# Side-chain replacements in a minibinder against a DUF5655 domain-containing protein

The target is a DUF5655 domain-containing protein from Mycobacteriaceae.

Target sequence: MTVVDDWQRTCSEFRIEEIWTGVFASGFGEVGDGRSFSFHTEQHRLVVDIYRPRLAGPVPHDEDVVARGSRHLFEIDVTDERSLAAAVRDVVSGLTR

Starting binder sequence: SKRRAVEALKRGEPTVYEAEGIDFVLLRLPSGRIHVAWRYAETKEVLKAVILPYKAPAEGLEEVFDAIIEYYLEEVRRQ

Here is the predicted structure of the unmutated complex.
């Protein structure tokens, strides 16, 4: 068995660190491989941006985004934290395969 | 005002800063990350809300505030 602490933390630990529910849901999290992501709602879609590991400044620019994905909000209850988190996980998973 | 907004950010209190017909609703979270929402000042229609990945220490918040407002005002102008 491999040493579990570093490898599992680096490779397997998707997490959402900040999550705001509601019509204008938004948040921030970690993919699990050193990249971070943000999400927000825009024009009836859930939008996810995945960032390169080190940002130069306080505001991410287009050059910092290494992947972007979205999905329609039709069947996502953005007022429910678990529903929103599951949708975010799905989009991130699709972008990181 | 900018000074009032920056002081609110330092205290982790919500604040609204208006520029060019846009309300910027700002909050510095316990993590140091800043939640930014902007809306039309007249109608209160929210255009977008994001949590920025940068962890902003209390020192230097004025420069961070300037960077946020300048970037997102420019984004609004492009629309």
């Amino acid at each position: 068995m491999t040493v579990v602490d570093d490898w599992q933390r680096t490779c397997s630990e998707f997490r959402i660190e900040e999550i705001w529910t509601g019509v204008f849901a938004s948040g921030f999290g970690e993919v699990g491989d050193g990249r971070s992501f943000s999400f927000h709602t825009e024009q009836h879609r859930l939008v996810v941006d995945i960032y390169r590991p080190r940002l130069a400044g306080p505001v991410p620019h287009d050059e910092d985004v290494v992947a972007r994905g979205s999905r329609h909000l039709f069947e996502i209850d953005v007022t429910d934290e678990r529903s929103l988190a599951a949708a975010v996980r799905d989009v991130v998973s699709g972008l990181t395969r | 005002s900018k000074r009032r907004a920056v002081e609110a950010l330092k205290r982790g209190e919500p604040t609204v800063y208006e520029a060019e017909g846009i309300d910027f609703v700002l909050l510095r979270l316990p993590s140091g990350r800043i939640h930014v929402a902007w809306r039309y000042a007249e109608t209160k229609e929210v255009l977008k809300a994001v949590i920025l990945p940068y962890k902003a220490p209390a020192e230097g918040l004025e420069e961070v505030f300037d960077a946020i407002i300048e970037y997102y005002l420019e984004e609004v102008r492009r629309q």

All structures here are computed, and the effect of each replacement is inferred from how a prediction model scores the interface rather than measured.

## Step 1: methionine in place of Ala37

Methionine in place of Ala37, on the binder's third strand, is predicted to be advantageous, and the variant becomes the incumbent. Neither side chain holds a consistent contact with the target, so the contacts leave the gain unexplained.

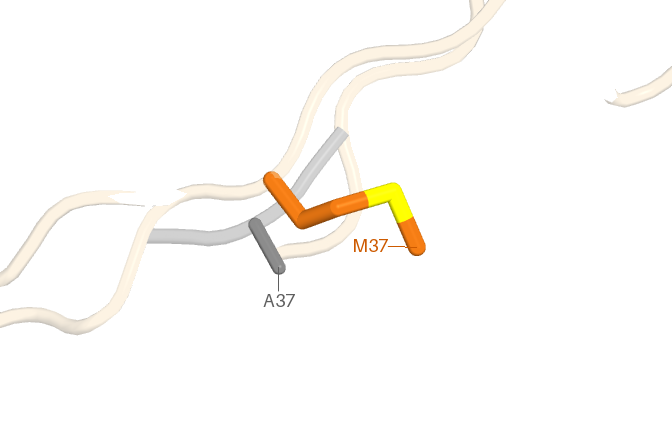
Methionine (new side chain, orange) in place of binder Ala37 (old, gray), with no target residue (blue in the close-ups) near enough to be drawn. Each close-up shows one of several predicted models, with close polar atoms joined by dashes; some don't hold up in repeat predictions, and the text doesn't count them.

## Step 2: tryptophan in place of Ala67

Tryptophan in place of Ala67, in the binder's second helix, is far inferior by the score and is dropped. The alanine just grazes target Pro58 and Val59, whereas the tryptophan variant cannot be placed reliably on the target. There may be too little room for an indole beside this target loop.

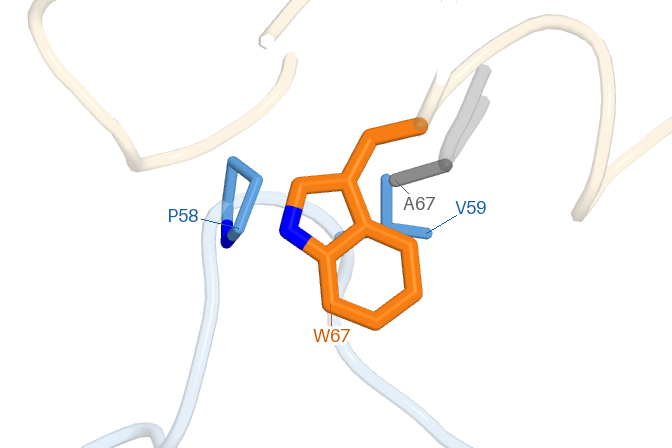
Tryptophan in place of binder Ala67, with target Pro58 and Val59.

## Step 3: lysine in place of Tyr71

With lysine in place of Tyr71, also in the second helix, the design is far superior by the score and becomes the incumbent. The tyrosine lies against target Val59 and His61, and the lysine keeps only the Val59 contact. Elsewhere, binder Ile51 gains packing against target Glu18. Lysine offers a hydrocarbon stem for the valine and a positive tip that may suit nearby target Asp62, although no salt bridge is seen in this model.

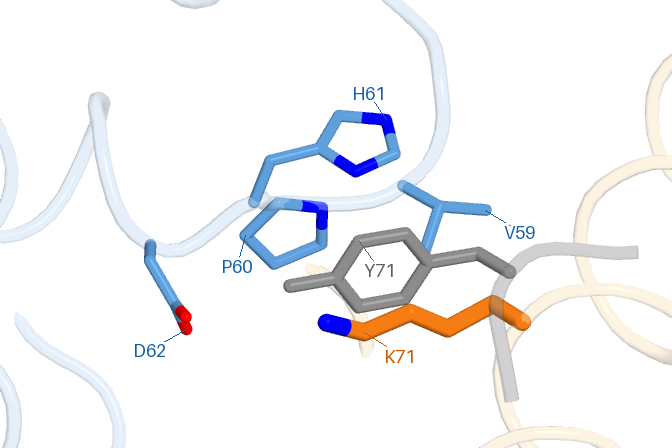
Lysine in place of binder Tyr71, with target Val59, Pro60, His61 and Asp62.

## Step 4: replacements at Arg33, Lys48, Ala49 and Ile51

The binder receives tyrosine in place of Arg33, arginine in place of Lys48, histidine in place of Ala49 and tyrosine in place of Ile51. The set is predicted to be severely damaging, and the incumbent stands.

These positions lie on the third and fourth strands. In the incumbent, Arg33 forms salt bridges with target Glu17 and Glu18, Lys48 pairs with target Glu42, and Ala49 brushes the surface around target Ser26. Binder Ile51 covers target Glu18, Trp20, Ser26 and Gly27. The variant has no dependable binding arrangement. Lost charge pairing and added bulk are both plausible causes, but they cannot be separated.

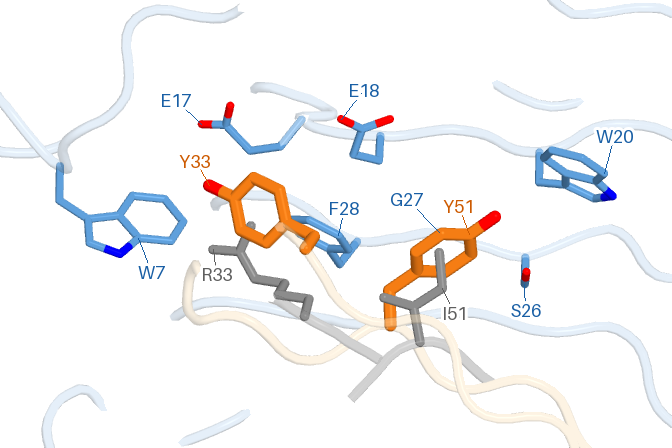
Tyrosines in place of binder Ile51 and Arg33, with target residues including Glu17, Glu18, Trp20 and Phe28.

## Step 5: histidine in place of Tyr54

Histidine in place of Tyr54, in the loop after the binder's fourth strand, is inferior by the score and is not retained. The tyrosine rests on target Pro58. The histidine preserves this contact, reaches target Leu55 and Gly57, and hydrogen-bonds to the Gly57 backbone. These additions do not account for the decline, and they show that a richer set of contacts need not score better.

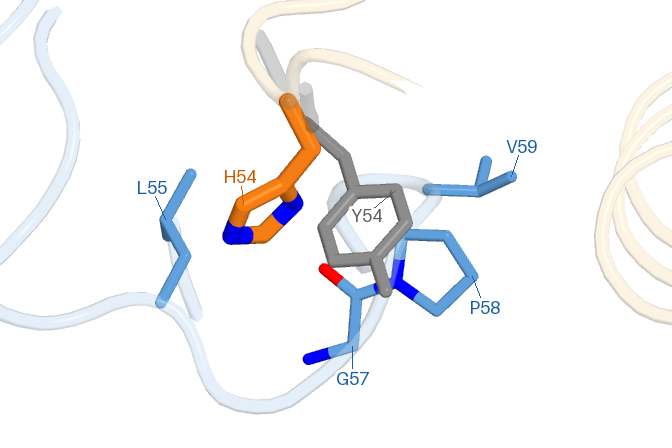
Histidine in place of binder Tyr54, with target Leu55, Gly57, Pro58 and Val59.

## Step 6: isoleucine in place of Ala49

Isoleucine in place of Ala49, on the binder's fourth strand, is predicted to be damaging, so alanine stays. The alanine only skims target Phe24, Ala25, Ser26 and His40, while the isoleucine packs against Phe24. Binder Leu27 loses target Trp20, binder Ile68 takes over from Tyr72 at target Val59, and binder Lys71 hydrogen-bonds to the target's Pro60 backbone. Such scattered changes suggest that the larger side chain shifts how the binder sits.

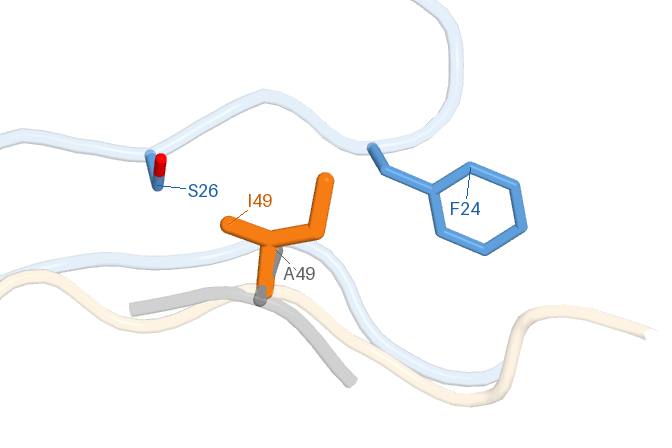
Isoleucine in place of binder Ala49, with target Phe24 and Ser26.

## Step 7: glutamine in place of Lys71

The incumbent is far superior by the score to a variant with glutamine in place of binder Lys71, and it is kept. Glutamine retains the packing on target Val59, adds His61, and hydrogen-bonds to both His61 and the Pro60 backbone. Binder Leu52 also reaches target Val59. Since neutral tyrosine and neutral glutamine both fall well short of lysine, positive charge is probably what this position needs.

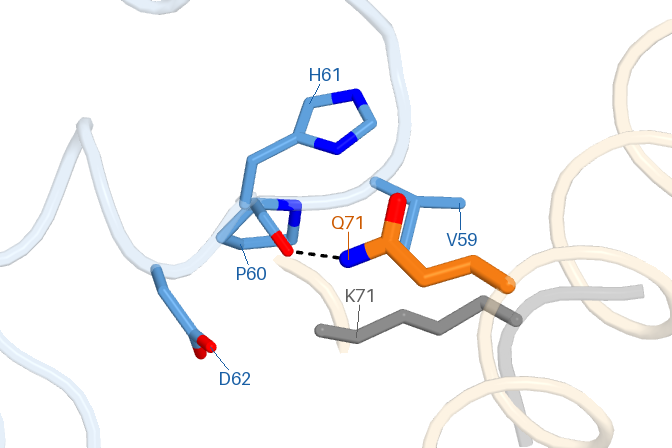
Glutamine in place of binder Lys71, with target Val59, Pro60, His61 and Asp62.

## Step 8: glutamate in place of Val46

Glutamate in place of Val46, in the loop before the binder's fourth strand, is predicted to be highly damaging and is discarded. Both residues pack against target Phe24. With the partner unchanged, the likely difference is chemical: valine gives the ring a nonpolar surface, whereas a carboxylate is costly to shield from water.

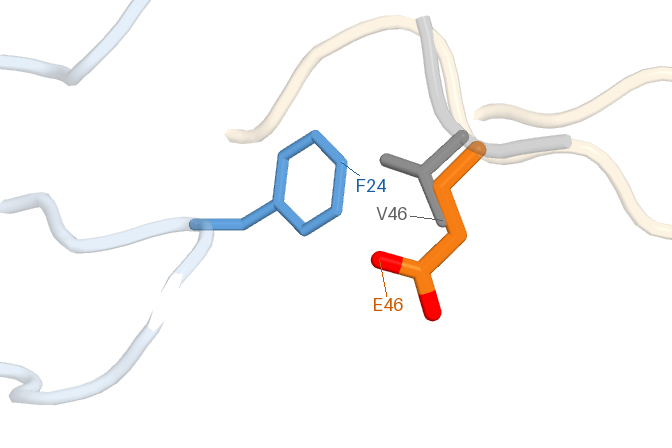
Glutamate in place of binder Val46, with target Phe24.

## Step 9: valine in place of Ala49

Valine in place of binder Ala49 proves far inferior by the score, leaving the incumbent unchanged. Like alanine, it only grazes target Phe24, Ala25, Ser26 and His40. However, binder Leu27 loses target Trp20 and binder Ile51 loses target Glu18 and Gly27, while binder Ile68 gains target Val59. Branching close to the backbone may disturb the neighboring contacts. Size alone is not the explanation, because the larger isoleucine costs less.

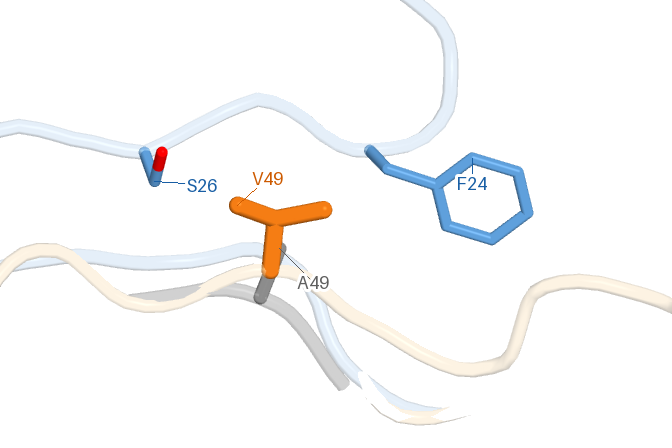
Valine in place of binder Ala49, with target Phe24 and Ser26.

## Step 10: replacements at His35, Trp38, Arg39 and Tyr54

The binder receives arginine in place of His35, methionine in place of Trp38, isoleucine in place of Arg39 and histidine in place of Tyr54. The set is predicted to be strongly advantageous and is carried forward as the incumbent.

On the third strand, Arg35 keeps the histidine's packing against target Trp20 and adds hydrogen bonds to target Ser26 and the Phe24 backbone. Its long stem and hydrogen-donating tip suit an aromatic ring flanked by acceptors. Binder positions 38 and 39 have no persistent target contact before or after, and His54 rests on target Pro58 as the tyrosine does.

Elsewhere, binder Met37 now meets target Phe24, and binder Arg78 forms a salt bridge with target Asp62, as does Lys71 in this design. Binder Lys48 loses its salt bridge to target Glu42, and binder Tyr72 leaves target Val59. No single replacement can be credited, and His54 on its own is unfavorable in step 5.

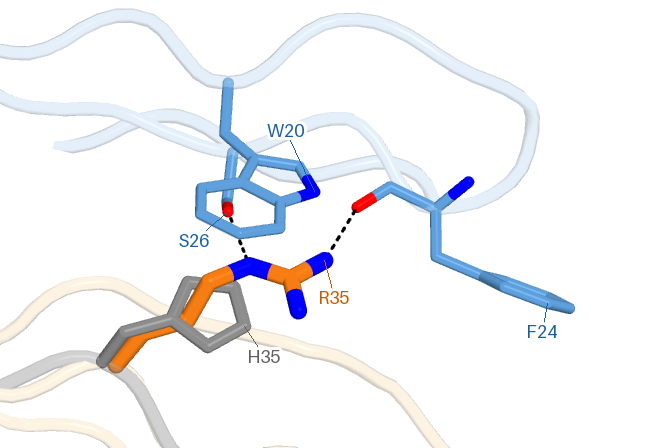
Arginine in place of binder His35, with target Trp20, Phe24 and Ser26.

## Step 11: replacements at Lys48, Ala49, Ile51 and Lys71

The binder receives histidine in place of Lys48, glutamate in place of Ala49, threonine in place of Ile51 and histidine in place of Lys71. The result is far inferior by the score and is set aside.

No credible complex is predicted. In the incumbent, Lys48 lies on target His40, Ile51 covers target Glu18, Ser26 and Gly27, and Lys71 engages target Val59 and Asp62. Removing the charge at 71 and enlarging residue 49 both echo earlier losses, though their shares here are unknown.

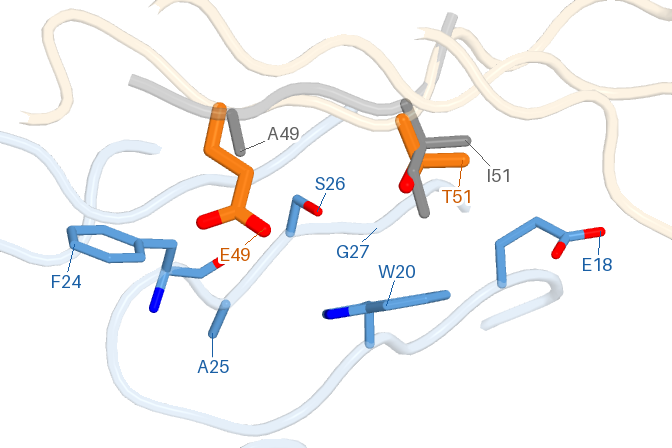
Threonine in place of binder Ile51 and glutamate in place of Ala49, overlaid on the incumbent's pose, with target residues including Glu18, Trp20, Phe24 and Ser26.

## Step 12: lysine in place of Ala49

Lysine in place of binder Ala49 is predicted to be severely damaging and is not adopted. The alanine's light touch on target Phe24, Ala25, Ser26 and His40 gives way to a model with no reliable placement of the binder. Nonpolar and charged replacements alike fall below alanine, which suggests a confined site best served by a methyl group.

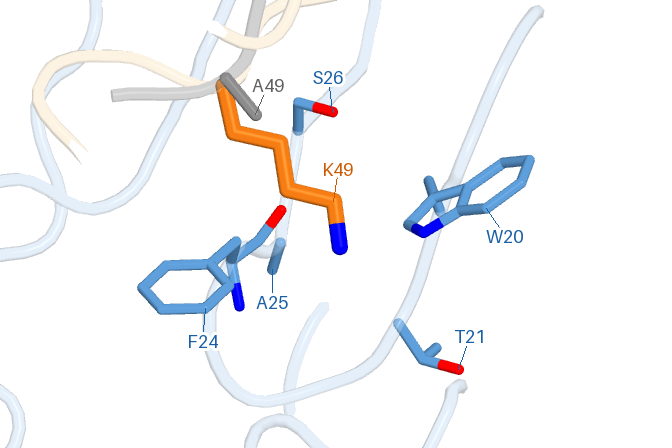
Lysine in place of binder Ala49, overlaid on the incumbent's pose, with target Trp20, Thr21, Phe24, Ala25 and Ser26.

## Step 13: replacements at Arg3, Met37, Val50 and Ile51

The binder receives aspartate in place of Arg3, leucine in place of Met37, phenylalanine in place of Val50 and methionine in place of Ile51. By the score this set is far inferior, and the incumbent remains.

Position 3, in the first helix, has no lasting target contact in either form. Leu37 lacks the methionine's contact with target Phe24, Phe50 stays on target His40, and Met51 trades target Ser26 for Trp20. Binder Arg33 stops packing against target Glu18, while binder Leu52 and His54 gain contacts with the target loop from Leu55 to Val59. Poorer coverage of Phe24 may contribute, but no replacement is isolated.

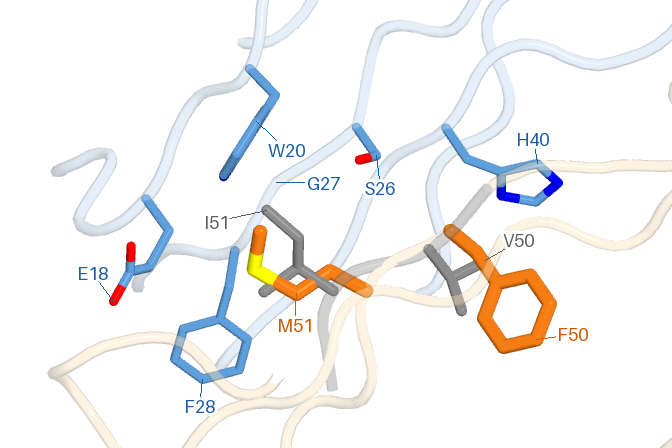
Methionine in place of binder Ile51 and phenylalanine in place of Val50, with target residues including Glu18, Trp20, Ser26 and His40.

## Step 14: phenylalanine in place of Val50

On its own, phenylalanine in place of Val50, on the binder's fourth strand, is predicted to be damaging, and valine is retained. The valine packs against target His40, whereas the ring only skims His40 and Ser26. Binder Lys48 also loses His40. The ring seems to fit this spot less well than a compact side chain, and it may be part of the larger loss in step 13.

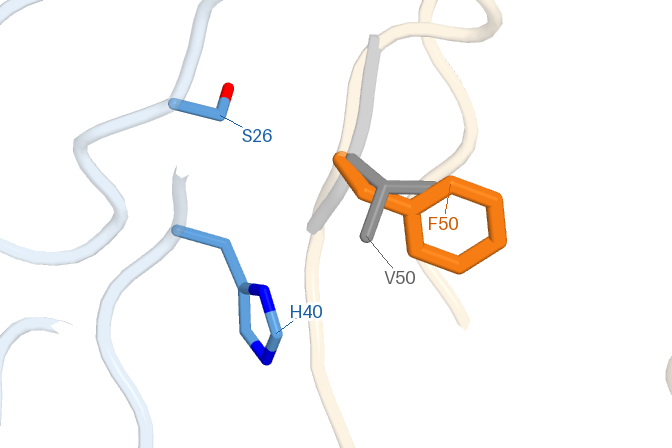
Phenylalanine in place of binder Val50, with target Ser26 and His40.

## Step 15: methionine in place of Arg35

Methionine in place of binder Arg35 is far inferior by the score, so the arginine stays. Methionine still packs against target Trp20 but lacks the hydrogen bonds to target Ser26 and the Phe24 backbone. Binder Arg33 also loses its packing on target Glu18. New hydrogen bonds, from the binder's Ala49 backbone to target Ser26 and from binder His54 to the target's Gly57 backbone, do not compensate. The comparison suggests that arginine's charged, hydrogen-bonding tip matters in addition to its stem.

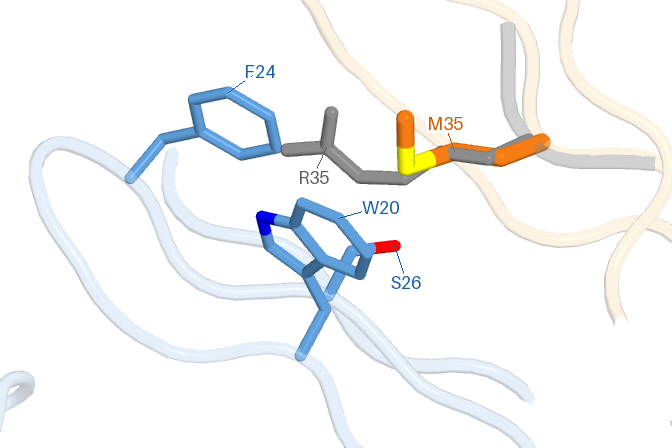
Methionine in place of binder Arg35, with target Trp20, Phe24 and Ser26.

## Step 16: arginine in place of Ala67

Arginine in place of binder Ala67 is predicted to be highly damaging and is not carried forward. Alanine grazes target Pro58 and Val59, but arginine grazes only Val59 and finds no charged partner. Binder Arg33 again loses packing on target Glu18, binder Leu29 gains it, and binder His54 reaches target Leu55 and Gly57. As with tryptophan, bulk may be unwelcome here, although the contacts show no definite cause.

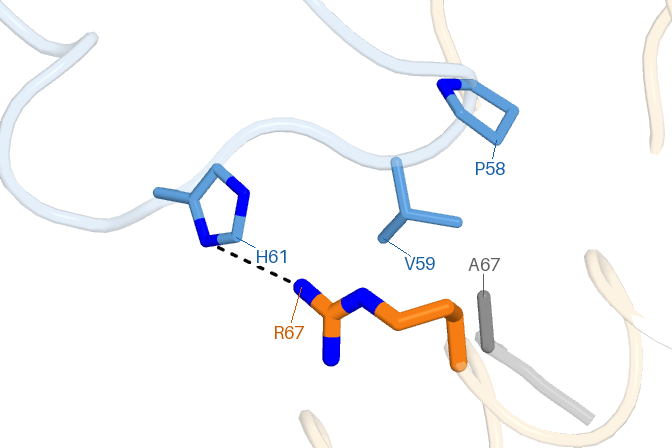
Arginine in place of binder Ala67, with target Pro58, Val59 and His61.

## Step 17: replacements at Leu27, Ile51, Ala67 and Arg78

The binder receives isoleucine in place of Leu27, methionine in place of Ile51, glutamate in place of Ala67 and lysine in place of Arg78. This variant is inferior by the score and does not displace the incumbent.

On the second strand, Ile27 gives up the leucine's contact with target Trp20, and near the binder's C terminus Lys78 lacks the arginine's salt bridge to target Asp62. Met51 keeps the isoleucine's partners, and Glu67 packs against target Pro58. Binder Leu29 and His54 gain the same contacts as in step 16. The losses at Trp20 and Asp62 could explain the decline, but neither is tested alone.

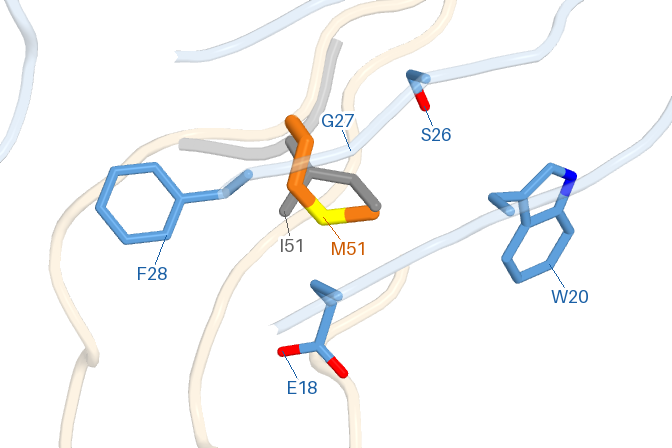
Methionine in place of binder Ile51, with target Glu18, Trp20, Ser26, Gly27 and Phe28.

## Final design

The best design overall is the incumbent from step 10, which carries Arg35, Met37, Met38, Ile39, His54 and Lys71. It is far superior to the starting binder by the score, and its interface is predicted with confidence.

Final binder sequence: SKRRAVEALKRGEPTVYEAEGIDFVLLRLPSGRIRVMMIYAETKEVLKAVILPHKAPAEGLEEVFDAIIEKYLEEVRRQ

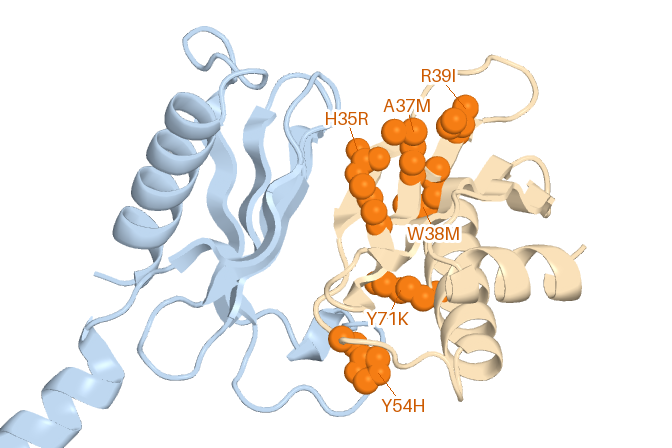
The final complex, with the target in pale blue, the binder in pale orange and the side chains that differ from the start as orange spheres.

## What the predictions favor against this target

The predictions favor positive side chains at several binder positions. Arg35 lies on target Trp20 while hydrogen-bonding to Ser26 and the Phe24 backbone, and Lys71 spans target Val59 and Asp62. Neutral alternatives at either position are far inferior by the score. Binder Arg33 pairs with target Glu17 and Glu18, and binder Arg78 with target Asp62, though neither is tested in isolation.

Nonpolar binder residues provide most of the remaining contact. Leu27 and Leu29 cover target Trp20, Met37 and Val46 cover target Phe24, Val50 joins the stem of Lys48 on target His40, and Ile51 lies over target Glu18, Ser26 and Gly27. Binder Pro53 meets target Phe28, Tyr51, Leu55 and Pro60, while binder His54 and Val64 rest on target Pro58.

The predictions favor keeping alanine at binder positions 49 and 67, where slight contact does not imply useful room for a larger residue. They disfavor a carboxylate at 46, phenylalanine at 50, and exchanging the charge at 71 for neutral hydrogen bonds.